# Shaping a nanobody against the response regulator MtrA

The target, the DNA-binding response regulator MtrA from Micrococcaceae (possibly a single domain of it): MEQRVCLVVEDNADIRGLITVVLTRAGFDVRAVSTGAEGIAAAADPAVSLITLDLGLPDMDGHVVARAIRALSTAPLLFLSARSDSDDVLAGMASGAAAYLTKPFRPRELQELAEELCAVNVSQATHISS

The starting binder, a nanobody of 125 residues: QVQLVESGGGSVQAGGSLRLSCAASGKTDSIKTMGWFRQAPGKEREGVAALIVIFGRAYYADSVKGRFTVSLDNAKNTVYLQMNSLKPEDTALYYCAASTYIIGLGTLKGTAAYWGQGTQVTVSA

Backbone model:
Amino acid sequence: MEQRVCLVVEDNADIRGLITVVLTRAGFDVRAVSTGAEGIAAAADPAVSLITLDLGLPDMDGHVVARAIRALSTAPLLFLSARSDSDDVLAGMASGAAAYLTKPFRPRELQELAEELCAVNVSQATHISS
Amino acid sequence: QVQLVESGGGSVQAGGSLRLSCAASGKTDSIKTMGWFRQAPGKEREGVAALIVIFGRAYYADSVKGRFTVSLDNAKNTVYLQMNSLKPEDTALYYCAASTYIIGLGTLKGTAAYWGQGTQVTVSA
Repeated sequence: MEQRVCLVVEDNADIRGLITVVLTRAGFDVRAVSTGAEGIAAAADPAVSLITLDLGLPDMDGHVVARAIRALSTAPLLFLSARSDSDDVLAGMASGAAAYLTKPFRPRELQELAEELCAVNVSQATHISS
Repeated sequence: QVQLVESGGGSVQAGGSLRLSCAASGKTDSIKTMGWFRQAPGKEREGVAALIVIFGRAYYADSVKGRFTVSLDNAKNTVYLQMNSLKPEDTALYYCAASTYIIGLGTLKGTAAYWGQGTQVTVSA
């Protein structure tokens, strides 16, 4: 049956692992990559229904990655960043971000936002249909 | 835990101005985005403008850019929508909405945590 696929683009292994655990528990099938180039390539898969994008990538400007992904996918794009610069957040919205989450974040914040962005009640989905 | 109350609606002739207010009360320290939506009769609710509270910065629908301005009074937990150069097609019920996340204007339509009851704006030719 159709599974909600989340593409996670995050170079920090600890944070990538945390996001993977949180979203897997929320009922997502998680595909995690560590570079912007890998993120762009994976975003072309129409099964991807949510993308989390860390702006602090080793290979590419995160906003360049976001624009490239937006050309390939309509999946909601959630930005993760350690920075709370207003120009950076607004540039993210212009690059097609549906939402912006600053690090550090609580696991529940990520879970709830991911559920809201996918228009699916995860407590009902994990309780009823997972 | 958050209540939103809109005010400032009314009737105005085309080319006129109105200022809407949305006062937030309750546990407002968790609000990160406040926005304005509108719904004309027989139409879907559409996003008008959103403001990211921590930055005091706003994002606008193309149809209102240059005519509408959102501002925030943090001391009063009140967001304003200044509507200038009003057109008959701006006639709608205007809703305030708030979210505990930093989310975009289109996302507020589907994921806002709190809604006001709306205030009517009528623009006559």

The site on MtrA comprises a helix carrying S86, V89, L90, M93 and A94, a loop at A97 and A98, a strand at A99 and Y100, and a second helix running through E109 to V120. At the start, the nanobody's CDR2 loop meets the first helix, while CDR3 lies along the loop and strand and reaches the second helix. Residues are numbered sequentially along each chain, without an antibody numbering scheme.

Every structure and outcome here is a computed prediction, and none comes from an experiment. All mutations are in the nanobody, and each mutant is compared with the parent, the leading design at that moment.

## CDR3 along the strand, CDR2 beside it

What happens with R57W+I102F+T111N, which alters both loops?

Result: Computed binding drops sharply, and the parent stays. In the parent, R57 hydrogen bonds to target S86, forms a salt bridge with D87 and rests against L90. Binder I102 lies against target Y100, their backbones hydrogen bonded, and binder T111 meets target E116. The mutant cannot be placed reliably, and no single mutation can be blamed.

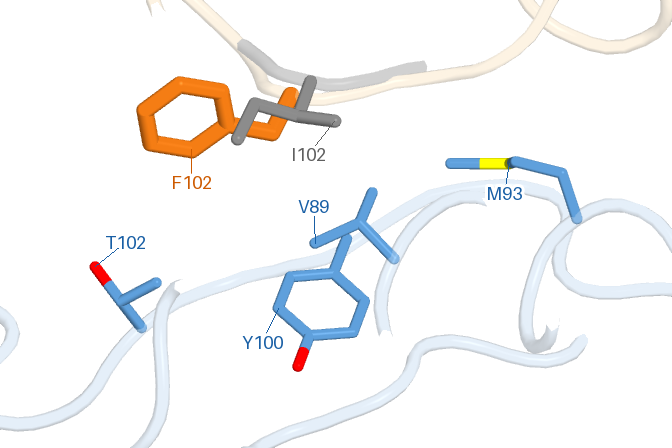
I102F, overlaid on the parent's pose near target V89, M93 and Y100, with the old side chain gray, the new one orange and target residues blue. Here and below, any dashes link polar atoms that lie close in one sampled model; the text follows the consensus of the predictions, so the two can differ.

How does I54L+T111A compare, with an isomer swap in CDR2 and a smaller residue in CDR3?

Result: The mutant scores level with the parent, which is kept. Binder I54 has no consistent partner, whereas L54 reaches target R83. A111 gives up the threonine's contact with target E116. Either both changes matter little or they offset each other.

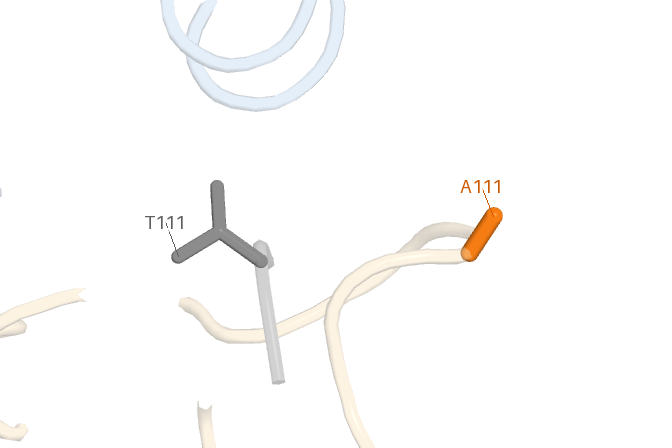
T111A, with the old binder overlaid on the new pose and no target residue near enough to draw.

What does I103V+G110S do within CDR3?

Result: The modelled interface deteriorates badly, and the pair is dropped. Binder I103 sits against target A99, while G110 has no regular contact. Valine removes a carbon and serine restricts a flexible backbone, but with no trustworthy model of the complex, their effects cannot be separated.

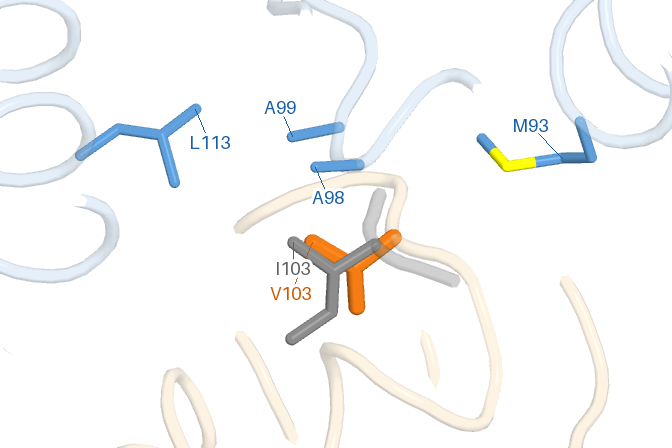
I103V beside target M93, A98, A99 and L113.

How does CDR3 respond to I102L+T111P?

Result: This is a poorer predicted binder, so the parent remains. Its placement is too uncertain to tell whether the contacts of binder 102 with target Y100, or binder 111 with target E116, survive. Leucine moves a branch point and proline constrains the backbone, and either might disturb the loop.

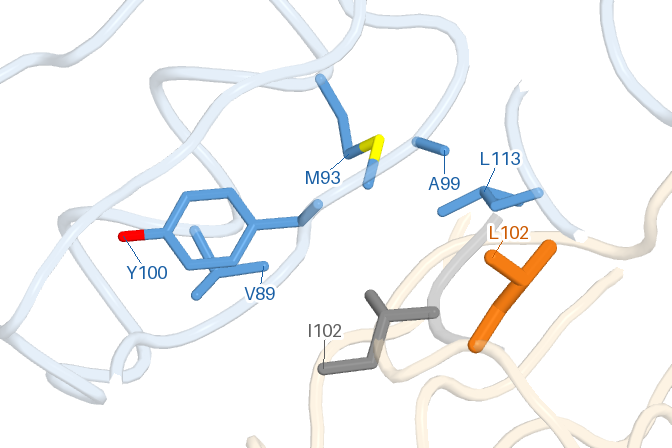
I102L, overlaid on the parent's pose among target V89, M93, A99, Y100 and L113.

What about I103S alone, a small polar residue for a hydrophobic one?

Result: Computed binding goes far down, and I103 stays. The isoleucine covers target A99, and the serine mutant finds no convincing position on MtrA. A hydroxyl is probably a poor substitute for hydrocarbon on this nonpolar patch.

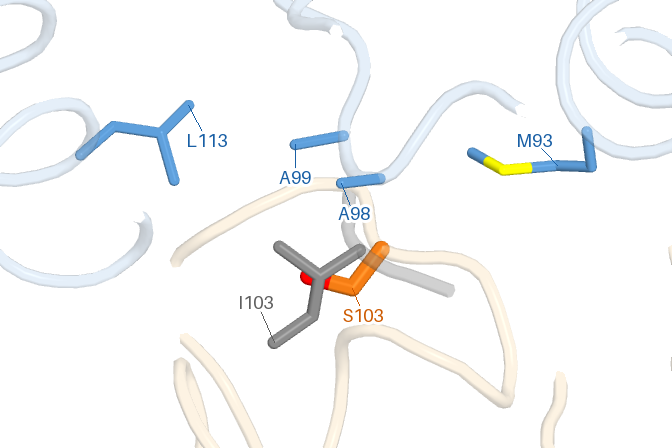
I103S, overlaid on the parent's pose near target M93, A98, A99 and L113.

Next door, what is the effect of the aromatic substitution I102Y?

Result: It is predicted to destabilize the complex severely and is discarded. Binder I102 supplies both side-chain packing and a backbone hydrogen bond to target Y100, and neither can be confirmed in the mutant's uncertain model. A large ring may fit badly where the backbones must approach closely.

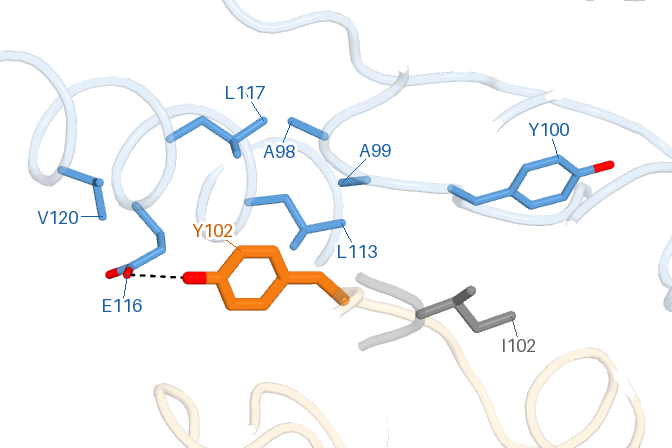
I102Y with target residues including A98, A99, Y100 and L113.

In CDR2, how does R57Y fare by itself?

Result: The mutant scores far below the parent, which stands, and its binding geometry is unresolved. Tyrosine has no charge to sustain the arginine's salt bridge with target D87, and may not replace its hydrogen bond to S86. This parent appears to depend on those polar links.

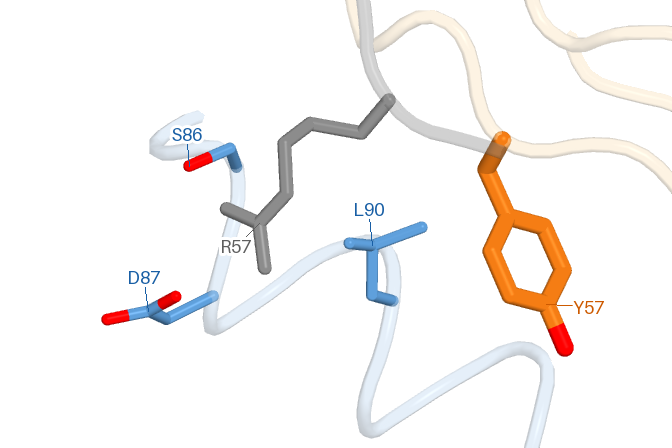
R57Y near target S86, D87 and L90.

## The first helix and the loop after it

What follows from F55P+G104N+T111A, spread across both loops?

Result: The modelled interface improves, and this mutant becomes the parent. Binder F55 covered target S84, D85, S86 and V89, whereas P55 only grazes L90. N104 keeps the glycine's backbone hydrogen bond to target A98 and adds packing there, and A111 still meets target E116.

The nanobody also shifts. Binder I52 gains target M93, and binder I102 gains V89 and M93. Meanwhile R57 loses its polar links to target S86 and D87, and T107 loses its hydrogen bond to the target's A98 backbone. Covering more hydrophobic surface plausibly repays these losses, though the credit belongs to the mutations as a group.

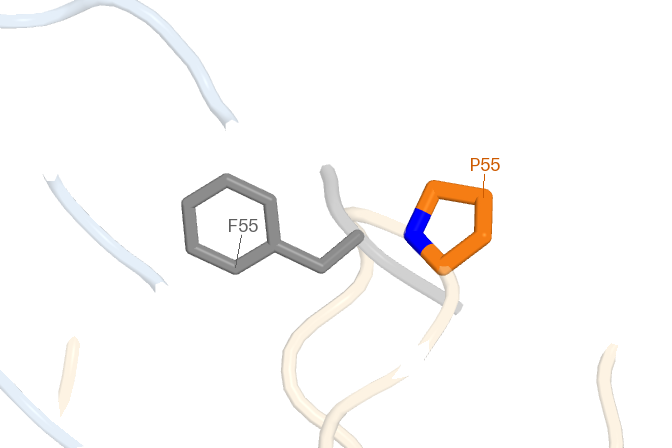
F55P, with the old binder overlaid on the new pose and no target residue within drawing range.

Where does I54E+A58T, which makes CDR2 more polar, leave the design?

Result: Computed binding is essentially unchanged, and the parent is retained. In the shifted pose, binder I54 touches target S86 and V89. E54 loses V89 but stays against S86 and hydrogen bonds to it, perhaps an even trade. Binder 58 stays out of steady contact, while R57 picks up target M93.

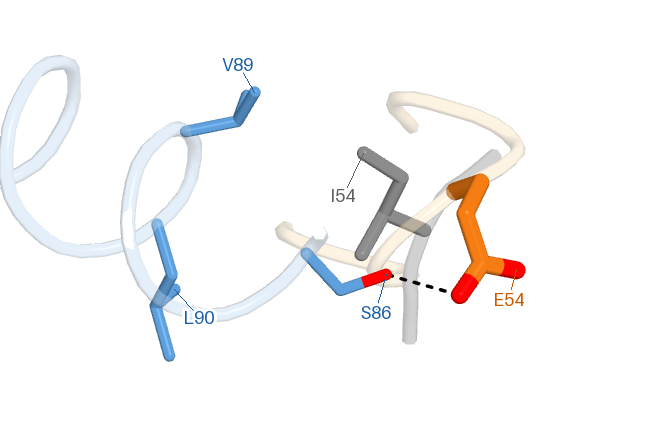
I54E beside target S86, V89 and L90.

How does N104V, a branched hydrophobic residue in CDR3, work out?

Result: It makes a much poorer predicted binder, so N104 stays. The asparagine packs and hydrogen bonds at target A98, whereas the valine mutant has no dependable placement. Glycine and asparagine both adopt backbone angles that valine resists, so the loop may need such a turn here.

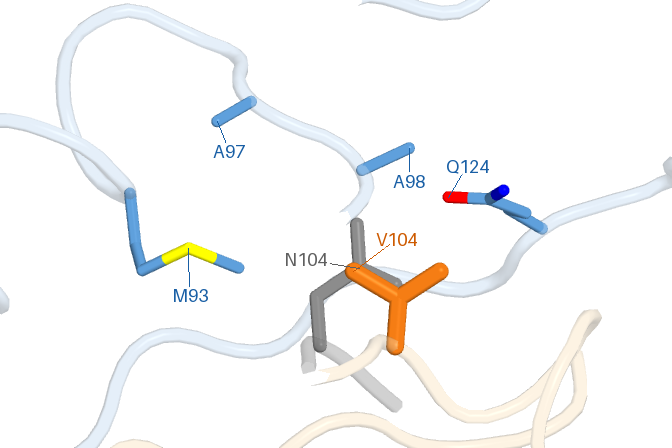
N104V near target M93, A97 and A98.

What comes of adding bulk to CDR2 with I54W+G56I?

Result: The modelled interface neither improves nor deteriorates appreciably, and the parent holds. W54 lies against target D85 and S86 instead of S86 and V89. I56 only brushes target L90, as the glycine does, and binder R57 gains target M93. This edge seems to have room for bulk without rewarding it.

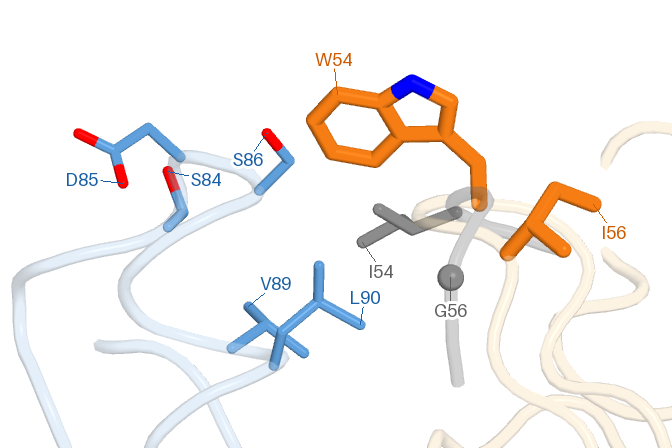
I54W+G56I along target S84, D85, S86, V89 and L90.

And N104L, with a side chain similar in shape to asparagine's?

Result: Computed binding falls steeply, and the mutation is set aside. The parent's backbone bond and packing at target A98 give way to an unreliable model. Matching shape is apparently insufficient, so asparagine's backbone preferences or its polar amide may be what counts.

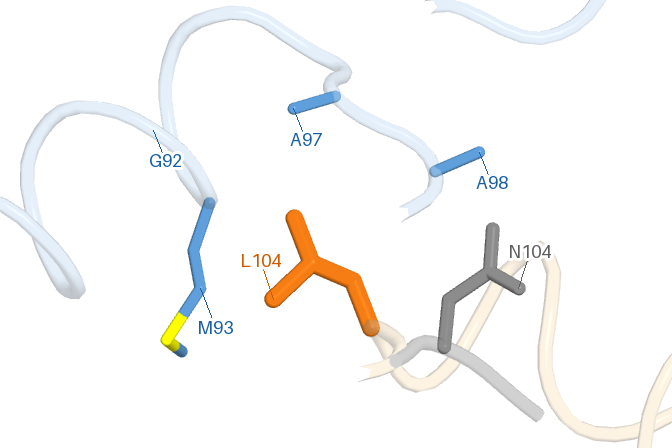
N104L near target G92, M93, A97 and A98.

What does R57Y do in the present parent?

Result: It is predicted to stabilize the complex and is carried forward. Here binder R57 merely rests on target L90, while Y57 covers both L90 and A94. The same mutation was very costly when arginine held a salt bridge. With that bridge already gone, an aromatic ring seems the better match for this hydrophobic helix face.

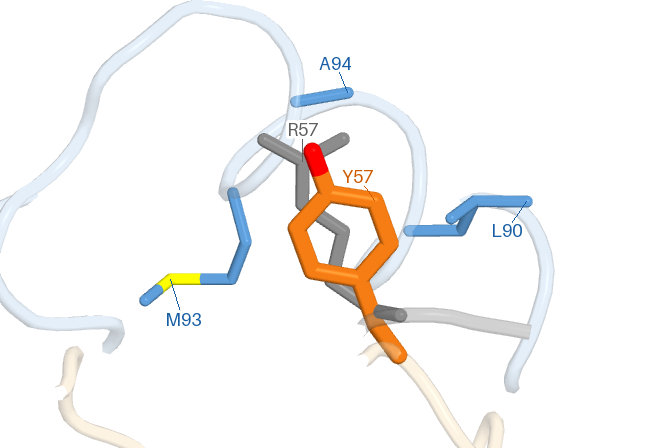
R57Y against target L90, M93 and A94.

## CDR3 between the helices

How does I103V+G106E change matters?

Result: Computed binding goes up, making this the new parent. Binder I103 sat against target A99, whereas V103 lightly touches M93, A98, A99 and L113. Position 106 goes from no regular contact to a glancing one with target V120. These faint contacts do not explain the gain, and neither mutation is isolated. Still, valine at 103 is acceptable here, despite appearing in an earlier setback.

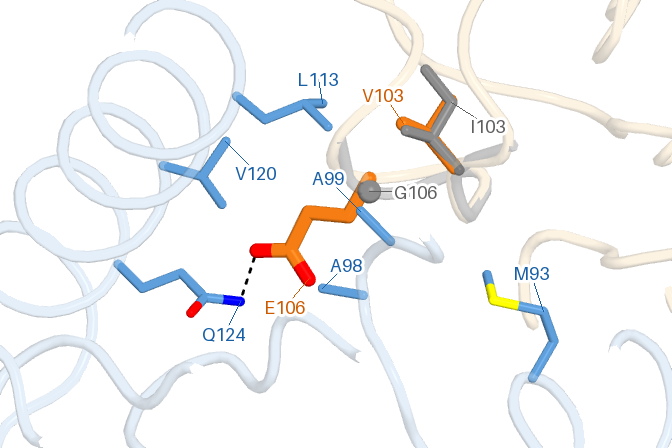
I103V+G106E with target M93, A98, A99, L113, V120 and Q124.

What is the effect of G110S on its own?

Result: The mutant scores about even with the parent and is not adopted. Binder G110 skims target E116, while S110 presses against it and hydrogen bonds to its backbone. Binder Y101 gains packing with target E112, as does A111 with E116, but binder I54 loses target S86. An added hydrogen bond need not raise predicted affinity, perhaps because both partners must shed water to form it.

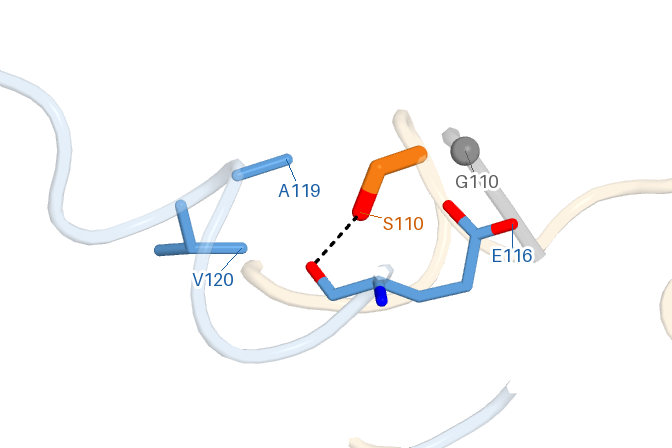
G110S beside target E116, A119 and V120.

What happens when I54L+I102R+G110R brings positive charge into CDR3?

Result: The modelled interface deteriorates greatly, and the parent is kept. R102 preserves the backbone bond to target Y100 and the contact with V89, but loses the isoleucine's packing against M93 and Y100. L54 leaves target S86 and just reaches V89. R110 meets target A119 and V120, where glycine skimmed E116. Charge on the hydrophobic patch at binder 102 is a likely cause, though it is not tested alone.

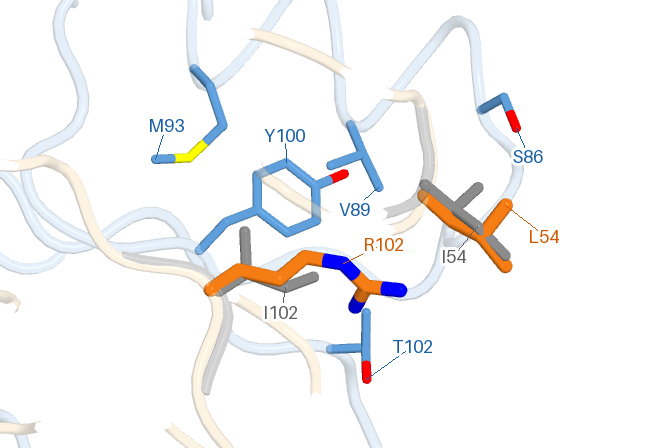
I102R and I54L with target S86, V89, M93 and Y100.

How does the uncharged pair I102L+N104A compare?

Result: It scores far below the parent and goes no further. L102 keeps target V89 and Y100, backbone bond included, but loses M93. A104 retains the asparagine's types of contact with target A98. Elsewhere, binder Y59 gains target M93, T107 regains its bond to the A98 backbone, and I54 loses S86. The contacts hardly account for so large a drop, which might reflect leucine's fit, strain at alanine, or both.

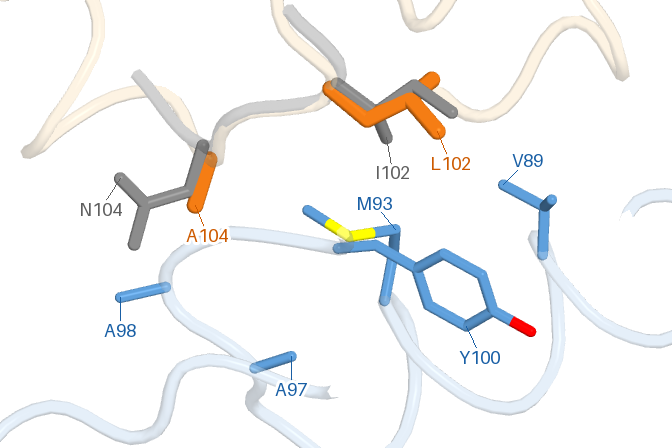
I102L+N104A with target V89, M93, A97, A98 and Y100.

What does replacing a CDR3 aromatic through Y101I do?

Result: This is a poorer predicted binder, and Y101 stays. The tyrosine lies against target E109 and L113 and hydrogen bonds to E112. Isoleucine keeps only E109, and binder I54 also loses target S86. The shorter side chain presumably lacks the reach, as well as the hydroxyl, to engage this helix fully.

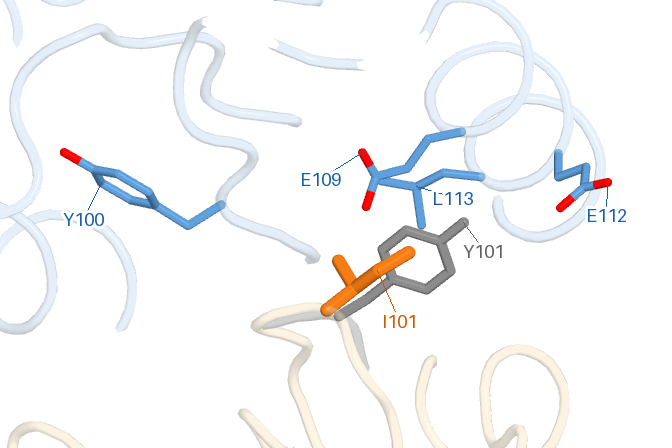
Y101I near target Y100, E109, E112 and L113.

## The whole interface

The best design carries F55P+R57Y+I103V+G104N+G106E+T111A. It is a far better predicted binder than the starting nanobody, and its interface is modelled with confidence.

Its sequence: QVQLVESGGGSVQAGGSLRLSCAASGKTDSIKTMGWFRQAPGKEREGVAALIVIPGYAYYADSVKGRFTVSLDNAKNTVYLQMNSLKPEDTALYYCAASTYIVNLETLKGAAAYWGQGTQVTVSA

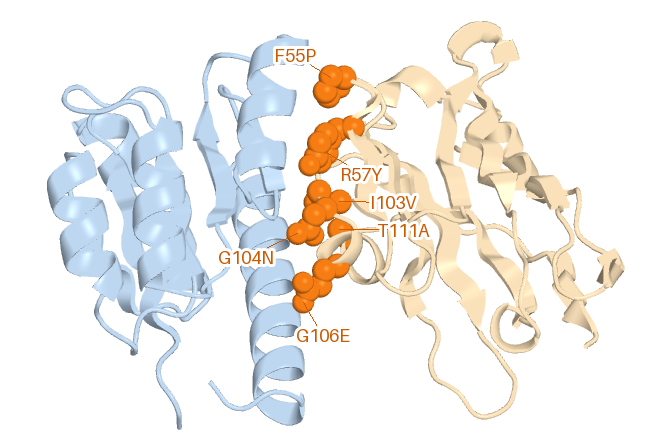
The final complex, with the target pale blue, the binder pale orange and the side chains that differ from the start as orange spheres.

The predictions favor hydrophobic cover over the target's first helix. Binder I52 meets target M93, P55 meets S86, V89 and L90, and Y57 spans L90, M93 and A94. Tyrosine at 57 is favored only in the shifted pose, where arginine has lost its salt bridge. Binder 54, beside target S86, accepts varied side chains.

At the center, they favor isoleucine at binder 102, bonded to the backbone of target Y100 and nestled against V89, M93 and Y100. Every mutant replacing it does worse, although only tyrosine is tested alone. Binder 103 suits a branched hydrophobic residue, and 104 suits asparagine, or the original glycine, with a backbone bond to target A98. On the second helix, binder Y101 supplies a ring for target E109 and L113 and a hydrogen bond to E112, while binder T107 rests on target L117.

The models argue against shortening binder 101 to isoleucine, putting serine at 103, or placing valine or leucine at 104. They give little reward for extra bulk or hydrogen bonds at the edges, and they show that a mutation's predicted value can reverse once the pose changes.